# Designing a minibinder against a GFA family protein

Our target was a GFA family protein from Pseudomonadota.

Target sequence: MSYLQEGGCFCRNVRYKIKGEPVLQLFCFCSDCRMITGSDAWPGFMVRSSDFLCSLGIPKIYKKVSSEGRTVKQHFCKNCGSNLWGETEFGLISVGAGTLDNPDIFNPSNKVFTSGVPHWARVPENLESL

Starting binder sequence: QQQLIERLMRLLREFNGSEEFEELAERLENADEEEQEEVIEELFELLKKNPGGTNGKPFMKVVIVLQQIFYEFIKRRRRRRRRRKQ

This is the structural model for those sequences.
């Protein structure tokens, strides 16, 4: 039996399915993640793009391009605003764990970009920094 | 930042990768700051050649740390360019 998870935006206009195990689960505290979420971190449930399917609807894409050409395609719902997933150059999809139908499957092992966080950030002490 | 470089070197030693990764890790261990930038750029390009072909957590940790280092190098280059224009 293959592993299958599902999720989507608040209004349910955009839905996705995930097969297989995530390759990494982490909190990202970088300033881009702070600005995109309006919160302290992005809770990333990272899967291979080959394990990910947008099964309903069409998300809107905001393409973040660094000054030196690195890109992340942030997918969000145009109707309700939910931030759903980021797509990277390395064939990875970082799913916002809060949009999973079963959010309790999110079991992060790492945190990143913790050196520049605002004083109110809820940085988990028990996670390994990458 | 030097802490990120040290973290990358530890991850690369744990990563049972190809001969190419091992050679770059050795160069990184012995590199000064400018040579570190060159090695980091080569590692980044090597990882891009195998998108989705490598599956383990050690590989993904290397990718994540490398992205952090690369962004720091880009920020330093932009600051240097602005100073020279003034």
């Amino acid at each position: 039996m293959s592993y299958l998870q599902e999720g989507g935006c608040f209004c349910r206009n955009v839905r996705y399915k995930i097969k297989g195990e995530p390759v990494l689960q982490l909190f990202c505290f970088c300033s881009d993640c702070r600005m995109i979420t309006g919160s302290d971190a992005w809770p990333g449930f990272m899967v291979r793009s080959s394990d990910f399917l947008c099964s309903l609807g069409i998300p809107k894409i905001y393409k973040k391009v660094s000054s030196e050409g690195r890109t992340v395609k942030q997918h969000f719902c145009k109707n309700c605003g939910s931030n759903l997933w980021g797509e990277t150059e390395f064939g990875l999809i970082s799913v916002g764990a809060g949009t999973l139908d079963n959010p309790d499957i999110f079991n992060p092992s790492n945190k990143v970009f913790t050196s520049g966080v605002p004083h109110w950030a809820r940085v988990p002490e028990n996670l390994e920094s990458l | 930042q030097q802490q990120l470089i040290e973290r990358l070197m530890r991850l690369l030693r744990e990563f049972n990768g190809s001969e190419e990764f091992e050679e770059l890790a050795e160069r990184l261990e012995n590199a000064d700051e400018e040579e570190q930038e060159e090695v980091i750029e080569e590692l980044f390009e090597l990882l891009k050649k195998n998108p989705g072909g490598t599956n383990g957590k050690p590989f993904m940790k290397v990718v994540i740390v490398l992205q952090q280092i690369f962004y720091e190098f880009i920020k330093r280059r932009r600051r240097r360019r602005r100073r020279r224009k003034q």

Nothing here was measured in a lab: the structures and the effects of the mutations were all computed.

## Helix 4 and its neighbors

We begin in the binder's helix 4, with Met60 to Ala. Set against the starting design, this variant came out ahead in predicted affinity. The starting design had no reliable placement on the target, whereas Ala60 settled against Val23 and Leu24, hydrophobic residues on a target strand. A methyl group may have let the helix approach more closely than a long methionine could. This design became our template, the best so far and the basis for further mutations.

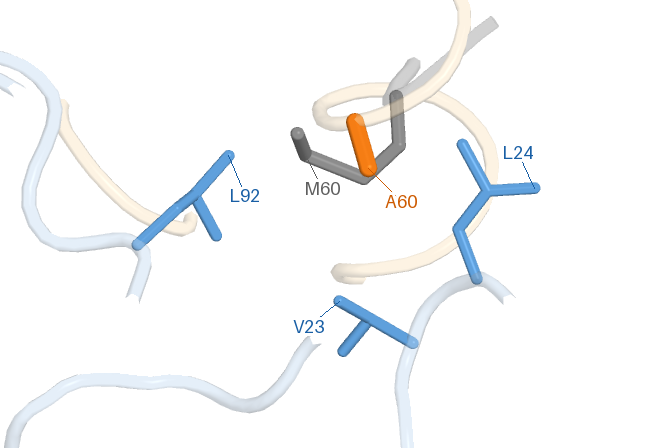
Met60 to Ala beside the target's Val23, Leu24 and Leu92, with the old side chain gray, the new one orange and target residues blue. These views use one predicted model apiece and draw its polar contacts as dashes; the text counts only contacts that most of the models share.

The next design combined Lys48 to Met in helix 3 with Gly56 to Gln and Lys61 to Val in helix 4. With these applied, predicted binding dropped sharply. In the template, the binder's Lys48 formed a salt bridge with the target's Glu89 and lay against Phe90. Gly56 grazed the target's Val23 and Arg48, and Lys61 rested on Leu24 and Leu130. The variant could no longer be placed with confidence. Methionine cannot form a salt bridge, which is one possible cause, but three simultaneous changes left the question open.

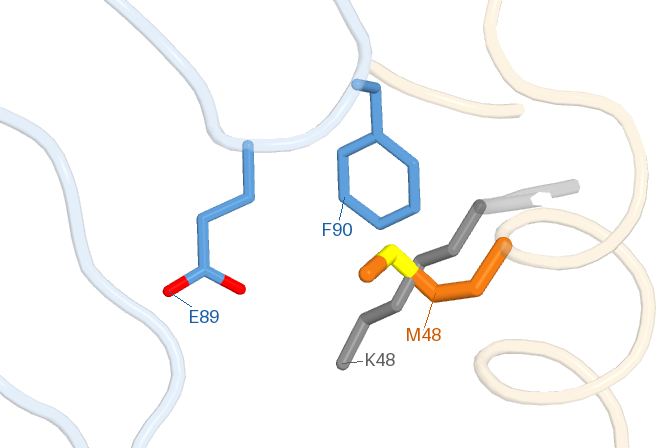
Lys48 to Met, shown with the target's Glu89 and Phe90.

Over in helix 1 came Leu4 to Tyr. Taken alone, it gave a variant expected to bind about as tightly as the template. Leu4 had no lasting contact, and the larger tyrosine only brushed the target's Leu130, apparently too lightly to matter. We kept the template.

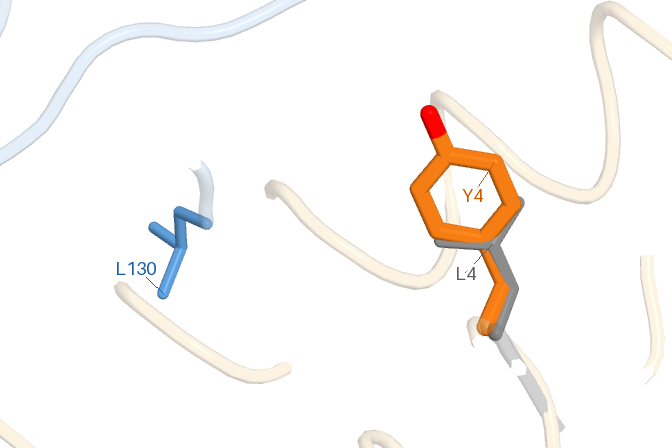
Leu4 to Tyr near the target's Leu130.

Then came Gly53 to Asp, in the loop before helix 4, together with Lys61 to Ile. Introduced into the template, the pair produced no net change in predicted binding. Asp53 gave up glycine's faint contact with the target's Arg48. Ile61 lay on the target's Leu24 and Leu130 just as lysine had, although the binder's Val65 slipped off Leu130. This suggested that hydrocarbon could do the work at position 61 without a charge. Neither mutation was retained.

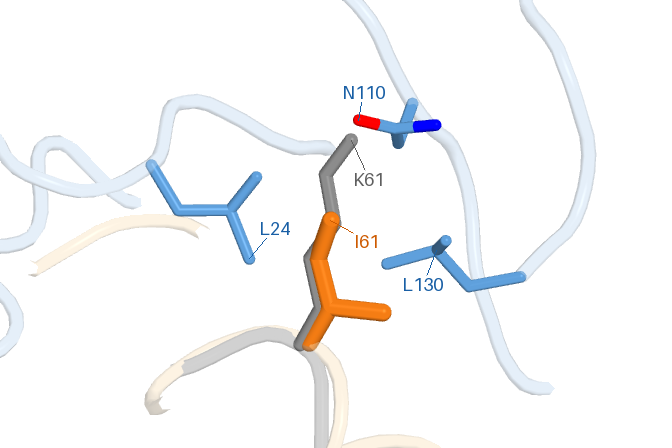
Lys61 to Ile among the target's Leu24, Asn110 and Leu130.

Pro51 to Gln and Thr54 to Pro, both in that loop, were joined by Ile74 to Val in helix 4. This variant's computed affinity came out even with the template's. Gln51 preserved proline's contact with the target's Phe90 and added a hydrogen bond to the backbone of Glu89. Pro54 lost a glancing contact with the target's Arg48, while Val74 sat more firmly on its Glu68. A new hydrogen bond, then, did not guarantee a gain, and the template stood.

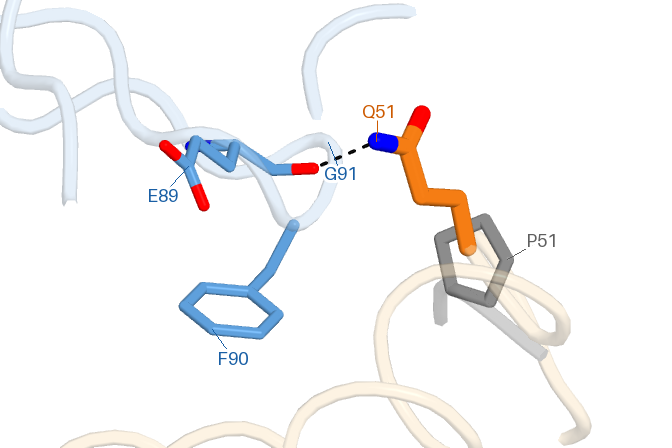
Pro51 to Gln alongside the target's Glu89, Phe90 and Gly91.

Next we had Lys48 to Glu, Ala60 to Arg and Lys61 to Pro. When these were applied, modelled binding fell steeply, and no dependable pose remained. Each offered a plausible reason. Glu48 would put a negative charge where lysine had paired with the target's Glu89. Arg60 would bring bulk and charge to the snug site on Val23 and Leu24. Pro61, replacing a contact with Leu24 and Leu130, could distort the helix. We could not separate these effects.

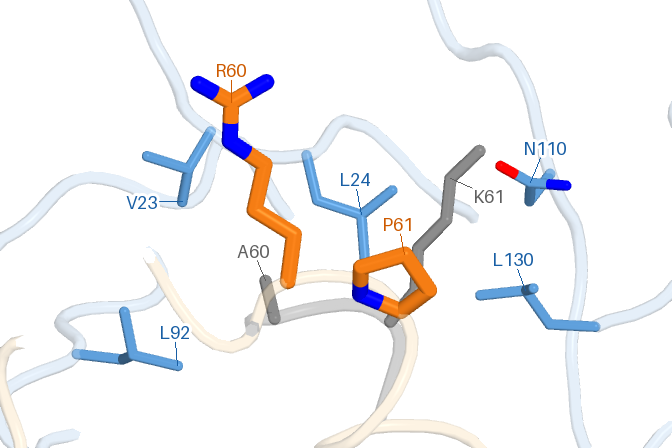
Ala60 to Arg and Lys61 to Pro, laid onto the template's pose near the target's Val23, Leu24, Leu92, Asn110 and Leu130.

## Helix 1 and the two ends of helix 4

The following design carried Leu4 to Arg and Arg7 to Met in helix 1, plus Gly56 to Pro at the start of helix 4. By prediction, it may well bind more tightly than the template. Where leucine had made no steady contact, Arg4 hydrogen-bonded to the backbone of the target's Leu130. Met7 rested on Leu130, as arginine had. Pro56 turned glycine's light touch on the target's Val23 and Arg48 into real packing, and proline generally suits the start of a helix. The binder's Gln68 also gained a hydrogen bond to the target's Phe113 backbone. The credit belonged to the set, and all three were carried forward.

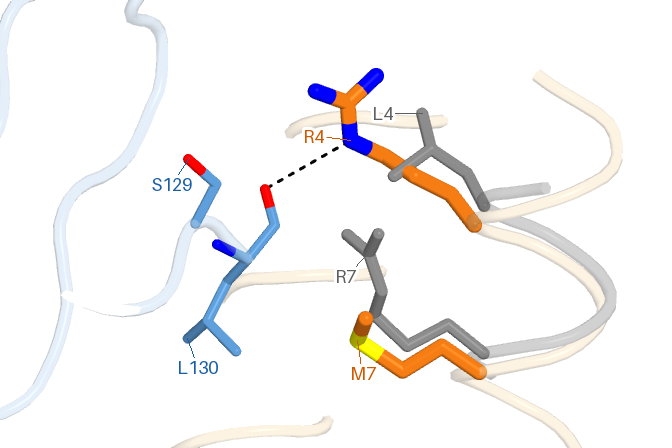
Arg7 to Met and Leu4 to Arg beside the target's Ser129 and Leu130.

Along helix 4 came Lys57 to Ala, Lys61 to Arg and Tyr71 to Leu. Introduced into the new template, they produced a loss in predicted binding. Lys57 had formed a salt bridge with the target's Glu21 and leaned on Val23; alanine merely skimmed Val23. Arg61 stayed on the target's Leu24 and added a hydrogen bond to Asn110, while Leu71 kept tyrosine's contact with Phe113 and reached Glu68. Elsewhere, the binder's Arg4 and Gln68 lost their hydrogen bonds to the backbones of Leu130 and Phe113, and Gln68 left the target's Val112. Those losses seem to have outweighed the additions.

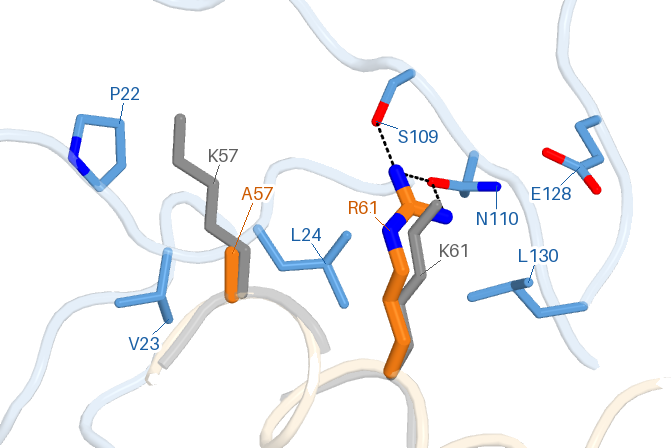
Lys61 to Arg and Lys57 to Ala, with target residues including Val23, Leu24, Asn110 and Leu130.

Farther down helix 4 was Arg77 to His. Its predicted affinity came out level with the template's. Neither side chain held a contact with the target, which probably explains the indifference, and Arg77 stayed.

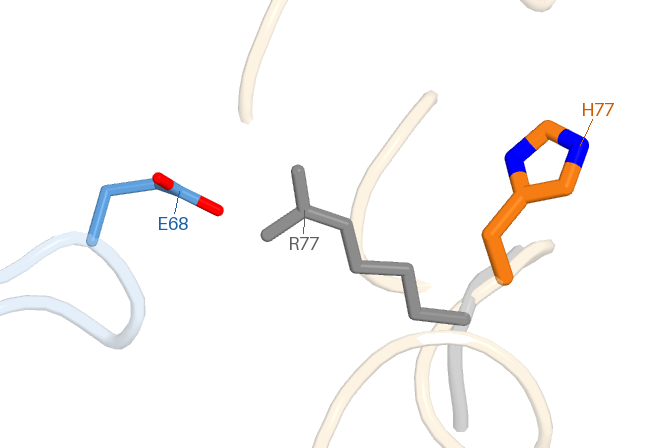
Arg77 to His, shown with the target's Glu68.

## Around the target's Phe90 and Leu130

Phe44 to Trp in helix 3 was paired with Phe59 to Val in helix 4. With both applied, computed binding went down. Phe44 had lain against the target's Arg70 and Phe90, and tryptophan kept only Phe90. Phe59 had covered the target's Phe90 and Leu92, whereas valine, presumably too short, engaged neither. The hydrogen bonds from the binder's Arg4 and Gln68 to the Leu130 and Phe113 backbones disappeared too, as did the binder's Phe70 contact with the target's Glu68. We set the pair aside.

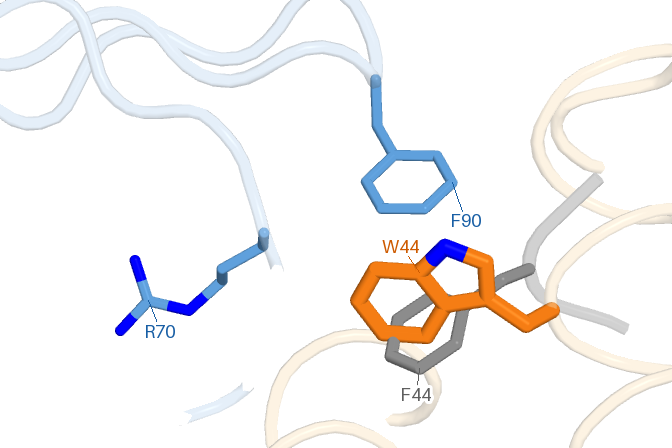
Phe44 to Trp next to the target's Arg70 and Phe90.

Back in helix 1, we had Met7 to Glu. On its own, this variant was expected to bind about as well as the template, even though glutamate abandoned methionine's contact with the target's Leu130. That contact apparently contributed little. Met7 remained in place.

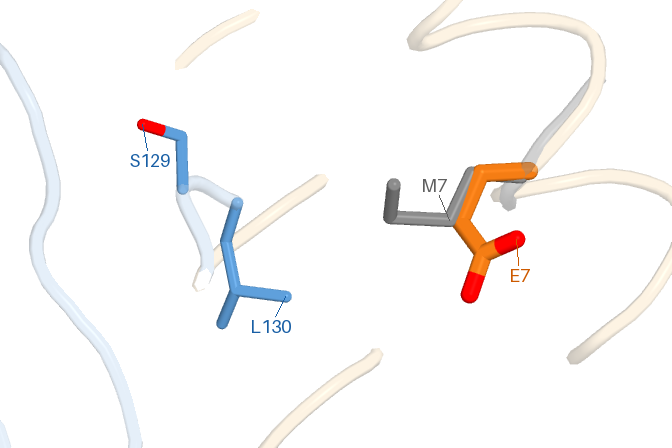
Met7 to Glu near the target's Ser129 and Leu130.

Another design combined Leu47 to Tyr in helix 3 with Lys57 to Arg and Lys61 to Tyr. In the template, these produced a drop in modelled binding. Tyr47 sat on the target's Phe90 as leucine had. Arg57, although still positive, lost the salt bridge to Glu21 and hardly reached Val23. Tyr61 retained Leu24, added Leu130 and hydrogen-bonded to Asn110, but the binder's Val63 and Ile64 came away from the target's Leu92 and Val112. Notice that both designs replacing Lys57 lost the Glu21 pairing and fell behind. Both also enlarged position 61, so either change could have been responsible.

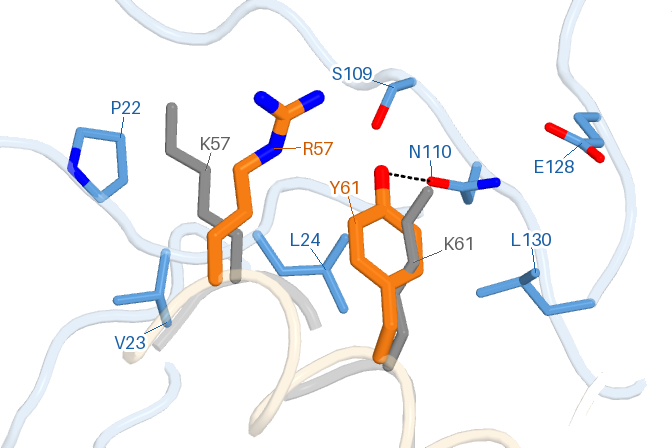
Lys61 to Tyr and Lys57 to Arg, with target residues including Val23, Leu24, Asn110 and Leu130.

Now consider Gln3 to Arg in helix 1, Pro51 to Glu in the loop, and Phe59 to Tyr. This variant came out ahead of the template in predicted affinity. Gln3 and Pro51 had no stable contacts in that template. Arg3 now hydrogen-bonded to the backbone of the target's Ser129, and Glu51 lay on Phe90 while hydrogen-bonding to the Gly91 backbone. Tyr59 kept the ring's packing on Phe90 and Leu92 and added a hydrogen bond to the Phe90 backbone, something phenylalanine's side chain cannot do. The binder's Phe44 also reached the target's Glu68. No mutation could claim the gain alone, and all three entered the template.

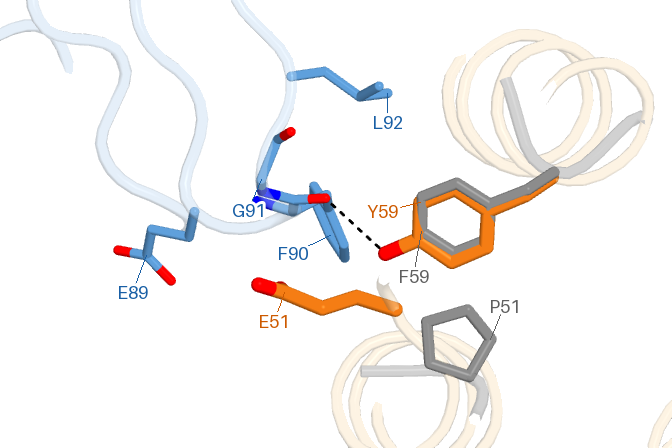
Phe59 to Tyr and Pro51 to Glu around the target's Glu89, Phe90, Gly91 and Leu92.

## Helices 3 and 4 against the target's loops

Glu45 to Gln in helix 3 came with Tyr59 to Glu and Gln68 to Tyr in helix 4. Once these were applied, predicted binding declined. Neutral Gln45 lost the salt bridge with the target's Arg70, and Glu59 lost all of tyrosine's hold on Phe90 and Leu92. The binder's Gln68 had packed against Val112 and Phe113 and hydrogen-bonded to the backbones of Phe113 and Leu130; tyrosine retained only the Phe113 packing. The binder's Lys48 also parted from Glu89. New contacts, including a salt bridge from the binder's Arg10 to the target's Glu128, evidently did not compensate.

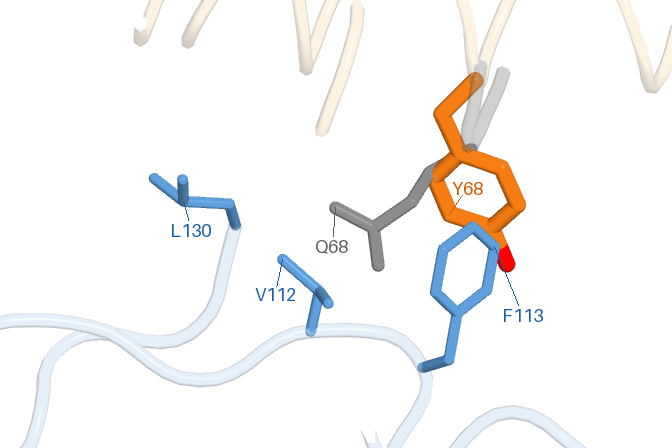
Gln68 to Tyr beside the target's Val112, Phe113 and Leu130.

Then came Tyr59 to Thr. Taken alone, it gave a variant predicted to bind less tightly than the template. Threonine only grazed the target's Arg48, giving up the packing on Phe90 and Leu92 and the backbone hydrogen bond. Again the binder's Lys48 lost Glu89 while its Arg10 found Glu128. Because this mutation was isolated, it was our clearest evidence that position 59 mattered, probably because a long aromatic side chain could reach the hydrophobic patch.

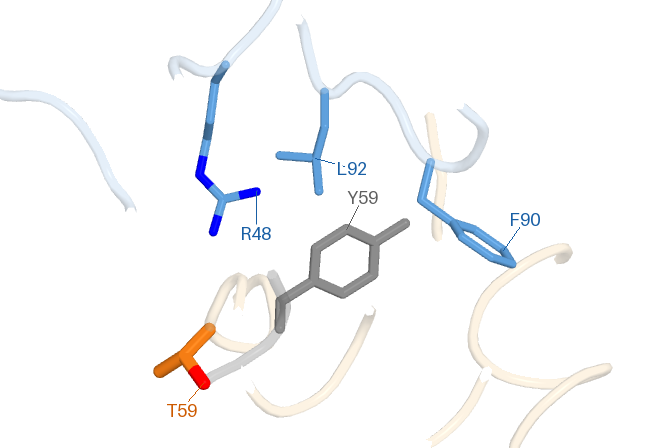
Tyr59 to Thr with the target's Arg48, Phe90 and Leu92.

Phe44 to His was combined with Tyr59 to Ile. Introduced together, they produced a loss in computed binding. The more polar His44 kept the target's Phe90 but let go of its Glu68 and Arg70. Ile59 made no steady contact, suggesting that hydrophobicity without a ring's shape and reach was insufficient. The binder's Arg4 hydrogen bond and Lys48 salt bridge also vanished, and scattered new contacts did not make up for them. The template was unchanged.

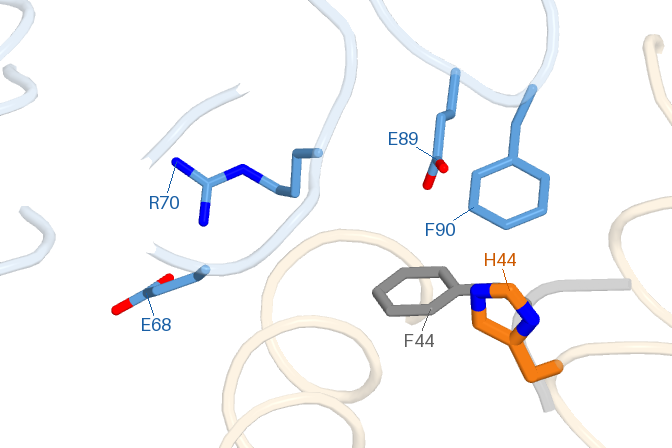
Phe44 to His among the target's Glu68, Arg70, Glu89 and Phe90.

In helix 4, Pro58 to Val was paired with Phe70 to Ala. Against the template, this variant's predicted affinity came out ahead. Neither residue at position 58 engaged the target, and Ala70 lay against the target's Glu68 as phenylalanine had, so the direct contacts did not explain the gain. Helix 3 may have shifted: the binder's Glu41 gained a salt bridge with the target's Arg70, its Lys48 no longer sat near that like charge, and its Phe44 left Glu68. Both mutations were kept.

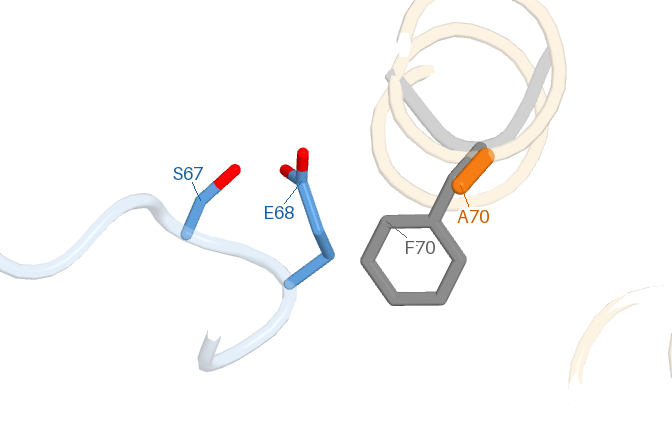
Phe70 to Ala near the target's Ser67 and Glu68.

## The interface as a whole

That design was the best overall, with a confidently modelled interface and predicted binding far better than the start's. It carried Gln3 to Arg, Leu4 to Arg, Arg7 to Met, Pro51 to Glu, Gly56 to Pro, Pro58 to Val, Phe59 to Tyr, Met60 to Ala and Phe70 to Ala.

Final binder sequence: QQRRIEMLMRLLREFNGSEEFEELAERLENADEEEQEEVIEELFELLKKNEGGTNPKVYAKVVIVLQQIAYEFIKRRRRRRRRRKQ

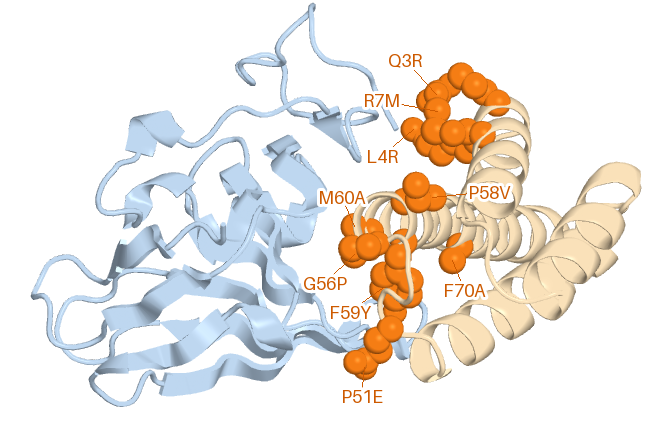
The final complex, with the target pale blue, the binder pale orange and side chains that differ from the start as orange spheres.

So what did this target want? Above all, the predictions favored a close hydrophobic fit along the binder's helix 4. That meant a small alanine at 60 against the target's Val23, Leu24 and Leu92, and an aromatic ring at 59 against Phe90 and Leu92, with tyrosine adding a backbone hydrogen bond. Pro56, Val63 and Ile64 extended that surface, while the binder's Phe44 and Leu47 helped enclose Phe90.

Around this core, the favored design placed the binder's Lys48, Lys57 and Glu41 opposite the target's Glu89, Glu21 and Arg70, respectively. Its Arg3, Arg4 and Gln68 offered hydrogen bonds to the target's backbone at Ser129, Leu130 and Phe113. Binder positions 7 and 77 appeared tolerant.

The predictions argued against short or nonaromatic side chains at 59. More tentatively, since these mutations came in groups, they disfavored bulk at 60, proline or a larger side chain at 61, and replacing Phe44, Lys48, Lys57 or Gln68 in the binder.